# Fitting a nanobody to a D-alanyl carrier protein

The site on the D-alanyl carrier protein of Dellaglioa algida posed a mixed chemical problem. Exposed methionine, isoleucine and leucine side chains lay among acidic and polar ones, so a binder had to cover greasy surface without stranding charges or hydrogen-bonding groups.

Target sequence: MNTKDKVLEILENTTDSAEVRNNLDINIFDEGLLDSMGSIQLILELQNELGIDIPISEFERSEWATPNLIIAKVESMI

Starting nanobody (VHH): QVQLAESGGGLVQAGGSLRLSCAASGRTDEIQVMGWFRQAPGKERDFVAGITVREGLTYYADSVKGRFTITRDNYKNTLYLQMDSLKPEDTAVYYCKGLLKDEETREFSKVWGQGTLVTVSS

All structures and effects on binding were computed, not measured, and may be mistaken. Numbering runs sequentially along each chain, not by an antibody scheme, and residues belong to the nanobody unless marked as the target's. Each candidate was built on the baseline, the best design up to that point, and compared with it.

## 1. Y59W

Y59 in CDR2 lay against target S36, I40 and I56 and hydrogen-bonded to the backbone of the last. Y59W was expected to make little difference, and the baseline stood. Tryptophan touched target S36, M37 and I40 but gave up the hydrogen bond, plausibly an even trade.

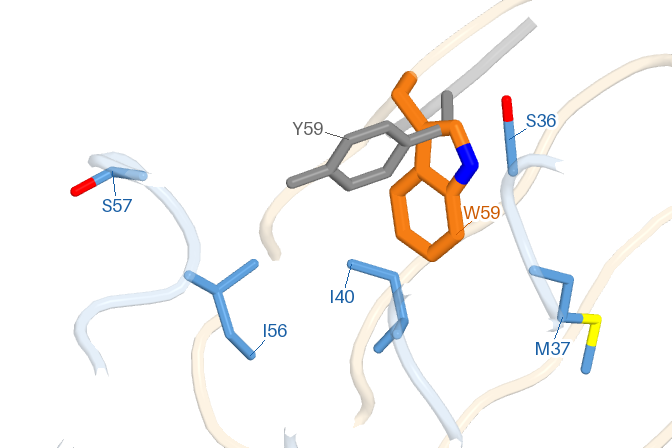
Y59W beside target S36, M37, I40, I56 and S57, with the old side chain gray, the new one orange and the target's residues blue. In every panel, a dashed line is a polar contact in that particular model; only those that persist from model to model count as bonds in the text.

## 2. G98S

G98 in CDR3 only grazed target M37. With G98S, predicted binding stayed about level, so the change was not kept. Serine made the same marginal contact.

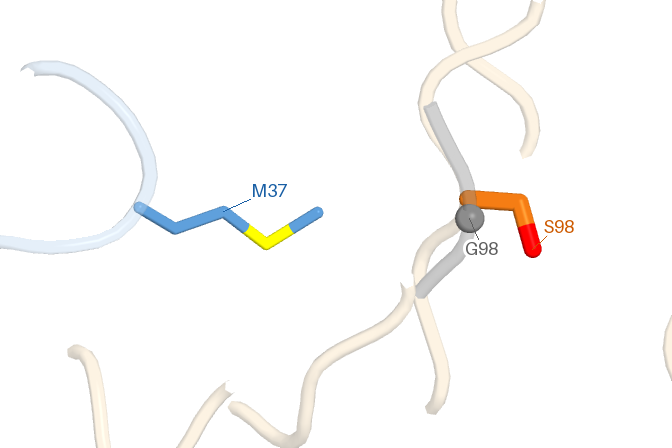
G98S near target M37.

## 3. V33F + K101S

V33 in CDR1 rested on target M37 and I40, while K101 in CDR3 hydrogen-bonded to target N48. V33F + K101S was expected to be a weaker binder and was dropped. The complex could not be modelled reliably, so crowding by the ring and loss of the lysine both remained possible causes.

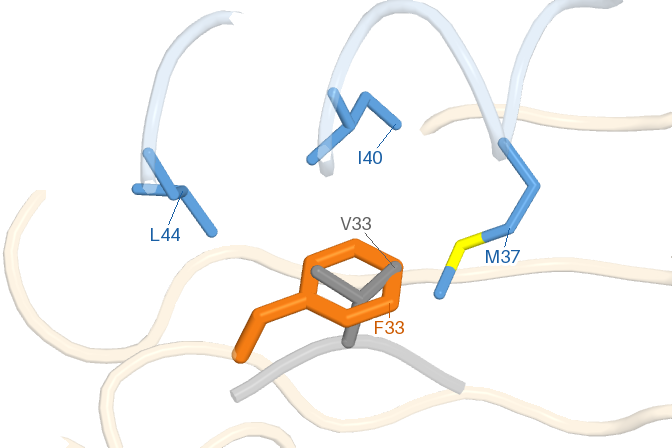
V33F with target M37, I40 and L44.

## 4. G35D + E55D

G35 in CDR1 brushed target M37, and E55 in CDR2 brushed target I56. The pair G35D + E55D was expected to hurt, leaving the baseline in place. No trustworthy binding arrangement emerged. A carboxylate beside a greasy methionine may have been costly, though neither change was isolated.

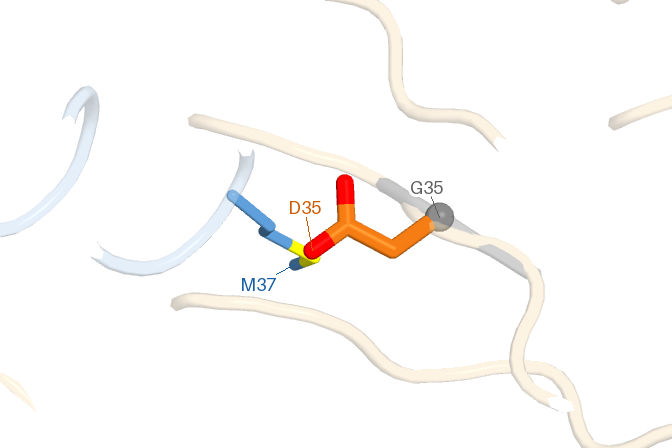
G35D near target M37, with the variant laid onto the earlier design's pose.

## 5. E107K

E107 in CDR3 had no lasting contact with the target. E107K was expected to give a stronger binder and became the baseline.

The lysine found no steady partner either, but contacts changed around it. Q32 gained hydrogen bonds to target Q41 and E45, and V33 reached target Q41. Meanwhile F47 left target D35, Y59 left target S36, and K101 lost its bond to target N48. Reversing a negative charge probably suited this acidic target even at a distance.

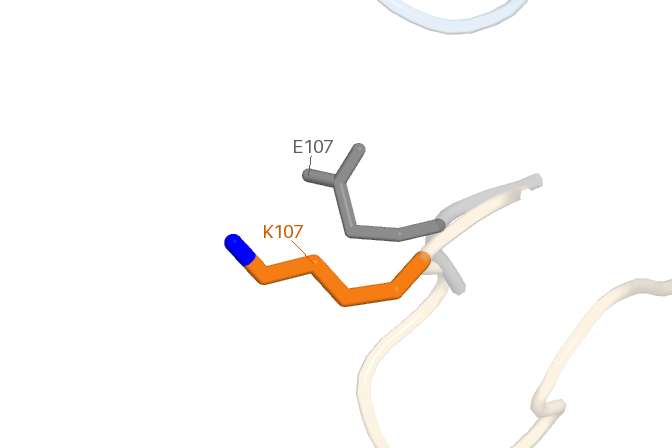
E107K, with the old binder laid onto the new pose and no target residue close enough to draw.

## 6. V33W + Y59M

V33 now sat against target M37 and Q41, and Y59 against target I40. A weaker binder was expected from V33W + Y59M, which was set aside.

W33 met target M37 and I40, and M59 kept target I40, but the nanobody shifted. Although K101 regained target N48, Q32 lost its hydrogen bonds and F47 left target M37. Both candidates with an aromatic at 33 had fared poorly, suggesting limited room, but each carried a second change.

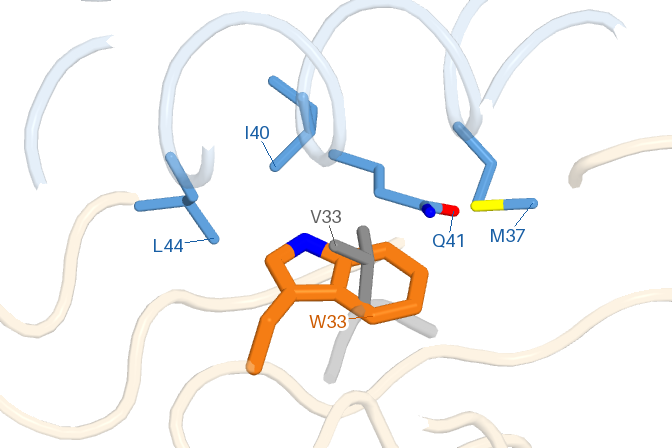
V33W with target M37, I40, Q41 and L44.

## 7. G98S + F108I

G98 still skimmed target M37, while F108 in CDR3 covered target N13, T14, Q41 and E45. Together, G98S + F108I were expected to help greatly, and both were carried forward.

I108 nestled against target N13, T14 and Q41 and formed a backbone-to-backbone hydrogen bond with that asparagine. K107 gained a salt bridge to target D16, while Q32 lost its bond to target E45. The smaller, branched side chain may have let the loop approach more closely. Serine remained peripheral and had been neutral alone on the starting design, which pointed toward isoleucine without proving it.

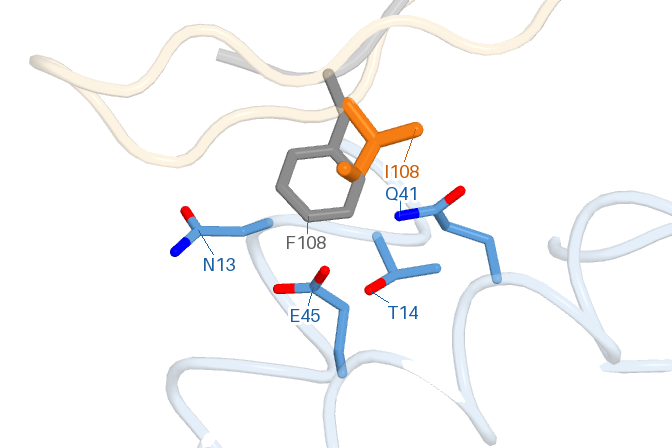
F108I among target N13, T14, Q41 and E45.

## 8. Y59W

In this baseline, Y59 leaned on target I40. Here Y59W was expected to be a much weaker binder and was rejected.

Tryptophan added target S36, I108 reached target E45, and K101 bonded to target N48. However, V33 lost target Q41, T52 lost target L44, and K101 left target E45. In this setting, accommodating the larger ring seemed to cost contacts elsewhere.

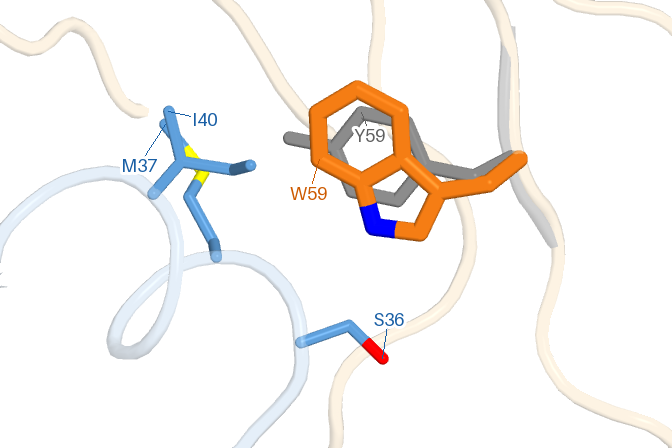
Y59W with target S36, M37 and I40, the old binder laid onto the new pose.

## 9. T52M + Y59R

T52 in CDR2 touched target L44, and Y59 touched target I40. T52M + Y59R was expected to hurt badly, so the baseline held.

Methionine spanned target I40 and L44, arginine kept target I40 and hydrogen-bonded to target S39, and Q32 reached target L44. These added contacts did not explain the loss. Partly burying arginine's charge beside hydrophobic surface was one possible cost.

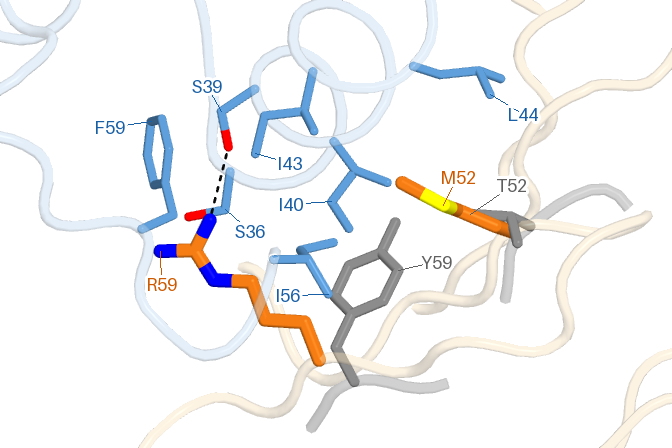
T52M + Y59R amid target S36, S39, I40, I43, L44, I56 and F59.

## 10. L57F + S98V

L57 in CDR2 lay against target I56, and S98 was at the fringe of target M37. The candidate with L57F + S98V was expected to be a stronger binder and took over as the baseline.

Phenylalanine covered target I56 and S57, while valine still scarcely reached target M37. The ring may have buried more surface, or valine may have steadied the strand leading into CDR3. Their contributions were not separated.

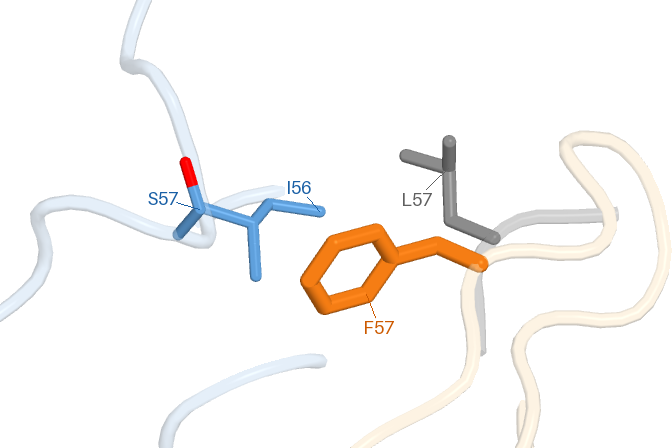
L57F beside target I56 and S57.

## 11. K97M

K97 in CDR3 formed a salt bridge with target D35 and lay along target M37. K97M was expected to hurt severely and was discarded.

Methionine kept the hydrophobic contact but could not pair with the acid, and the nanobody moved. Q32 and V33 left target Q41, and F37 left target D35. New contacts from Q32, T52 and K101 to target L44, I56 and N48, respectively, did not compensate. Lysine's charge probably anchored the orientation.

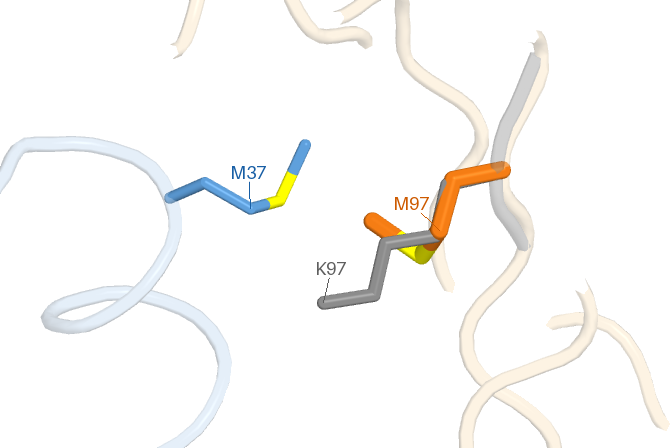
K97M near target M37, with the old binder laid onto the new pose.

## 12. T52P + E55D

T52 rested on target L44, which E55 only just reached. T52P + E55D was expected to make a far weaker binder and went no further.

Proline merely grazed target I40 and L44, and aspartate had no stable contact, although V33 gained target I40 and Y59 gained target I56. Looser coverage of the leucine, or proline's constraint on the CDR2 backbone, could have been responsible.

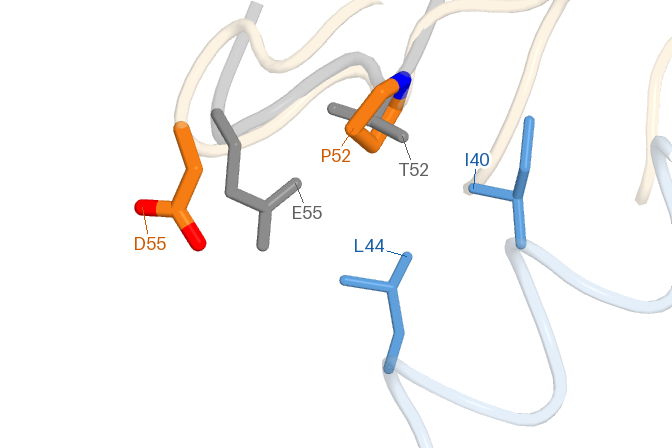
T52P + E55D near target I40 and L44.

## 13. Y59W

Y59 now contacted target S36 and I40. On this background, Y59W was expected to help, and it entered the baseline.

Tryptophan hydrogen-bonded to target S36 and lay across target M37 and I40, a fitting use of a broad ring with an NH donor. The same change had been neutral in candidate 1 and strongly unfavorable in candidate 8, where this bond was absent. F57 and V98, the only differences from candidate 8, may have let the ring seat differently.

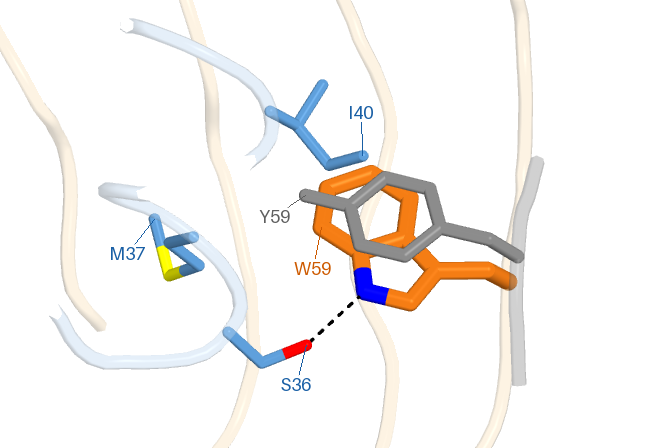
Y59W against target S36, M37 and I40.

## 14. I108F

I108 held its backbone bond to target N13 and touched target N13, T14, Q41 and E45. The reversal I108F was expected to be a much weaker binder, so isoleucine stayed.

Phenylalanine settled on target L44 and E45 without the backbone bond. As the nanobody shifted, V33 lost target Q41, T52 lost target L44, and W59 lost its bond to target S36. This single change supported isoleucine's role in candidate 7: its shape apparently helped position the whole interface.

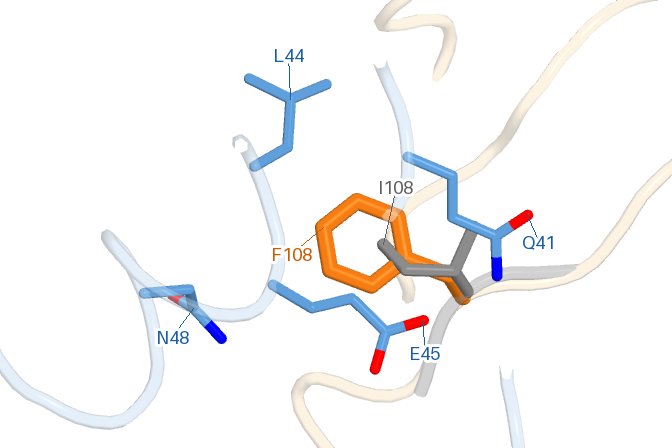
I108F with target Q41, L44, E45 and N48, the old binder laid onto the new pose.

## 15. T52G + T105Y

T52 contacted target L44, and T105 in CDR3 lightly touched target N13. T52G + T105Y was expected to hurt considerably and was not retained.

Neither new residue held on to the target, and I108 lost target N13 and T14, including the backbone bond. Glycine had no side chain to cover the leucine, and tyrosine may have displaced CDR3.

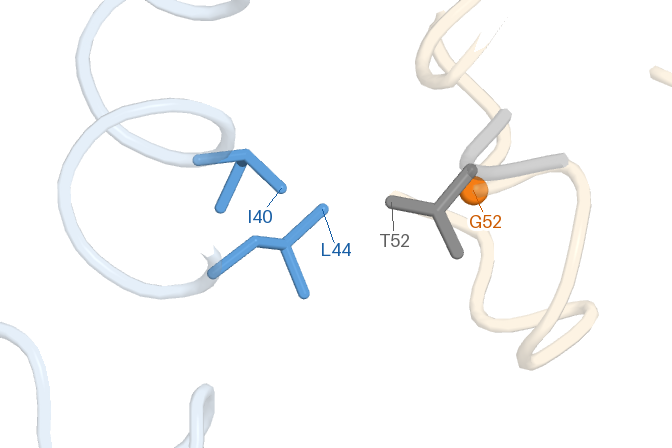
T52G near target I40 and L44.

## 16. E55M

E55 sat at the edge of target L44. E55M was expected to leave binding essentially unchanged, and glutamate was kept. Methionine made no persistent contact, and T52 slipped off target L44. Position 55 seemed too peripheral to reward a hydrophobic side chain.

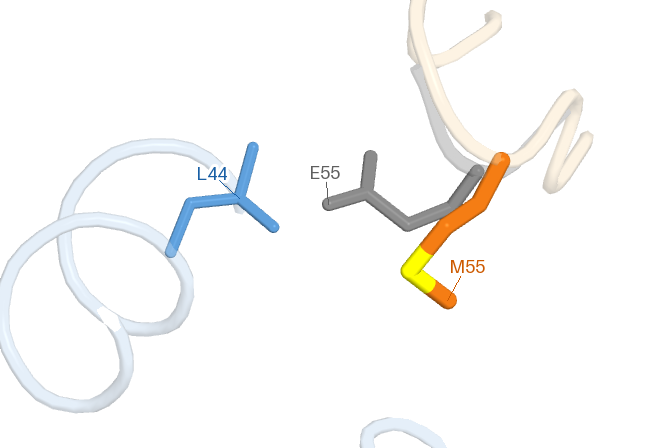
E55M near target L44.

## 17. V98F + R106Q

V98 bordered target M37, and R106 in CDR3 formed a salt bridge with target E49. A far weaker binder was expected from V98F + R106Q, and the baseline remained.

Phenylalanine still hardly touched target M37, while Q106 made a backbone hydrogen bond with target N48. The nanobody moved, bringing K101 to target N48 and I108 to target L44. V33 left target Q41, T52 left target L44, and K97's salt bridge to target D35 broke. Either the lost charge or the added bulk could have driven this.

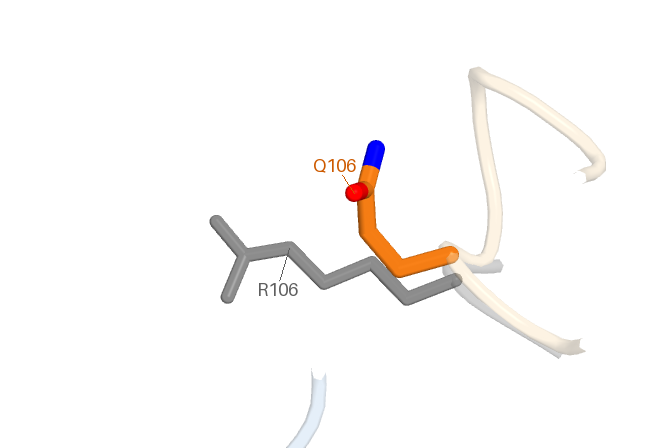
R106Q, with the old binder laid onto the new pose and no target residue close enough to draw.

## 18. G35P

G35 made only glancing contact with target M37. G35P was expected to hurt sharply and was rejected.

Proline pressed against the methionine, but the nanobody shifted. V33 exchanged target M37 and Q41 for I40, F37 left target D35, and Q32 reached target L44 and N48. Glycine probably left room for the methionine, consistent with candidate 4, and proline may also have distorted the strand.

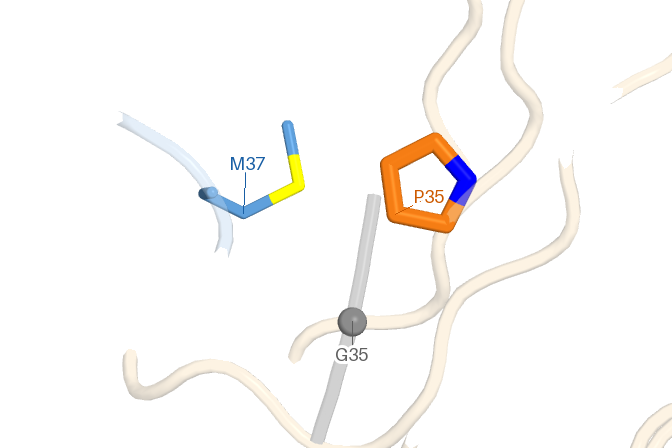
G35P beside target M37.

## The resulting design

Candidate 13 was the best overall, carrying L57F + Y59W + G98V + E107K + F108I relative to the start. It was expected to be a much stronger binder than the starting nanobody, and its interface was modelled with confidence.

Final sequence: QVQLAESGGGLVQAGGSLRLSCAASGRTDEIQVMGWFRQAPGKERDFVAGITVREGFTWYADSVKGRFTITRDNYKNTLYLQMDSLKPEDTAVYYCKVLLKDEETRKISKVWGQGTLVTVSS

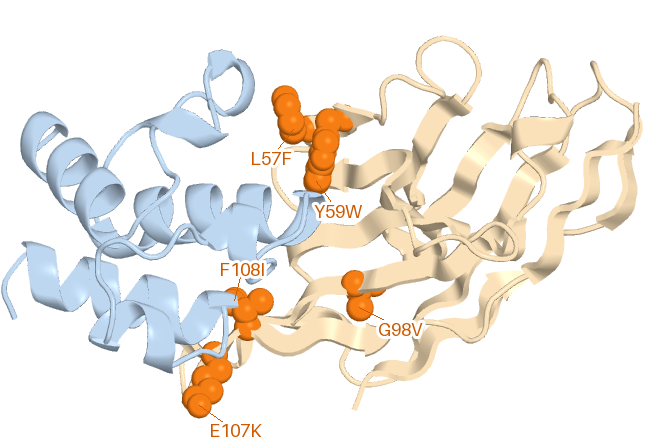
The final complex, with the target pale blue, the binder pale orange and side chains that differ from the start as orange spheres.

## What this target wants

The predictions favored enclosing target M37 with V33, W59, K97, L99 and framework F37 and F47, with glycine at 35 leaving space. Nearby, they favored a small side chain like T52 against target L44 and, more tentatively, F57 on target I56. Tryptophan at 59 paid off only in the setting where it also hydrogen-bonded to target S36.

Around this core, the models favored positive charge: K97 paired with target D35, K101 with target E45 and E49, and R106 with target E49. Lysine at 107 was preferred even without a steady partner. Position 108 called for compact, branched isoleucine, which covered target N13, T14, Q41 and E45 and allowed a backbone hydrogen bond.

The clearest things to avoid, by prediction, were an uncharged methionine at 97, phenylalanine at 108 and proline at 35. Aromatics at 33, replacements of T52 and removal of the charges at 101 or 106 were also disfavored, though only ever alongside other changes.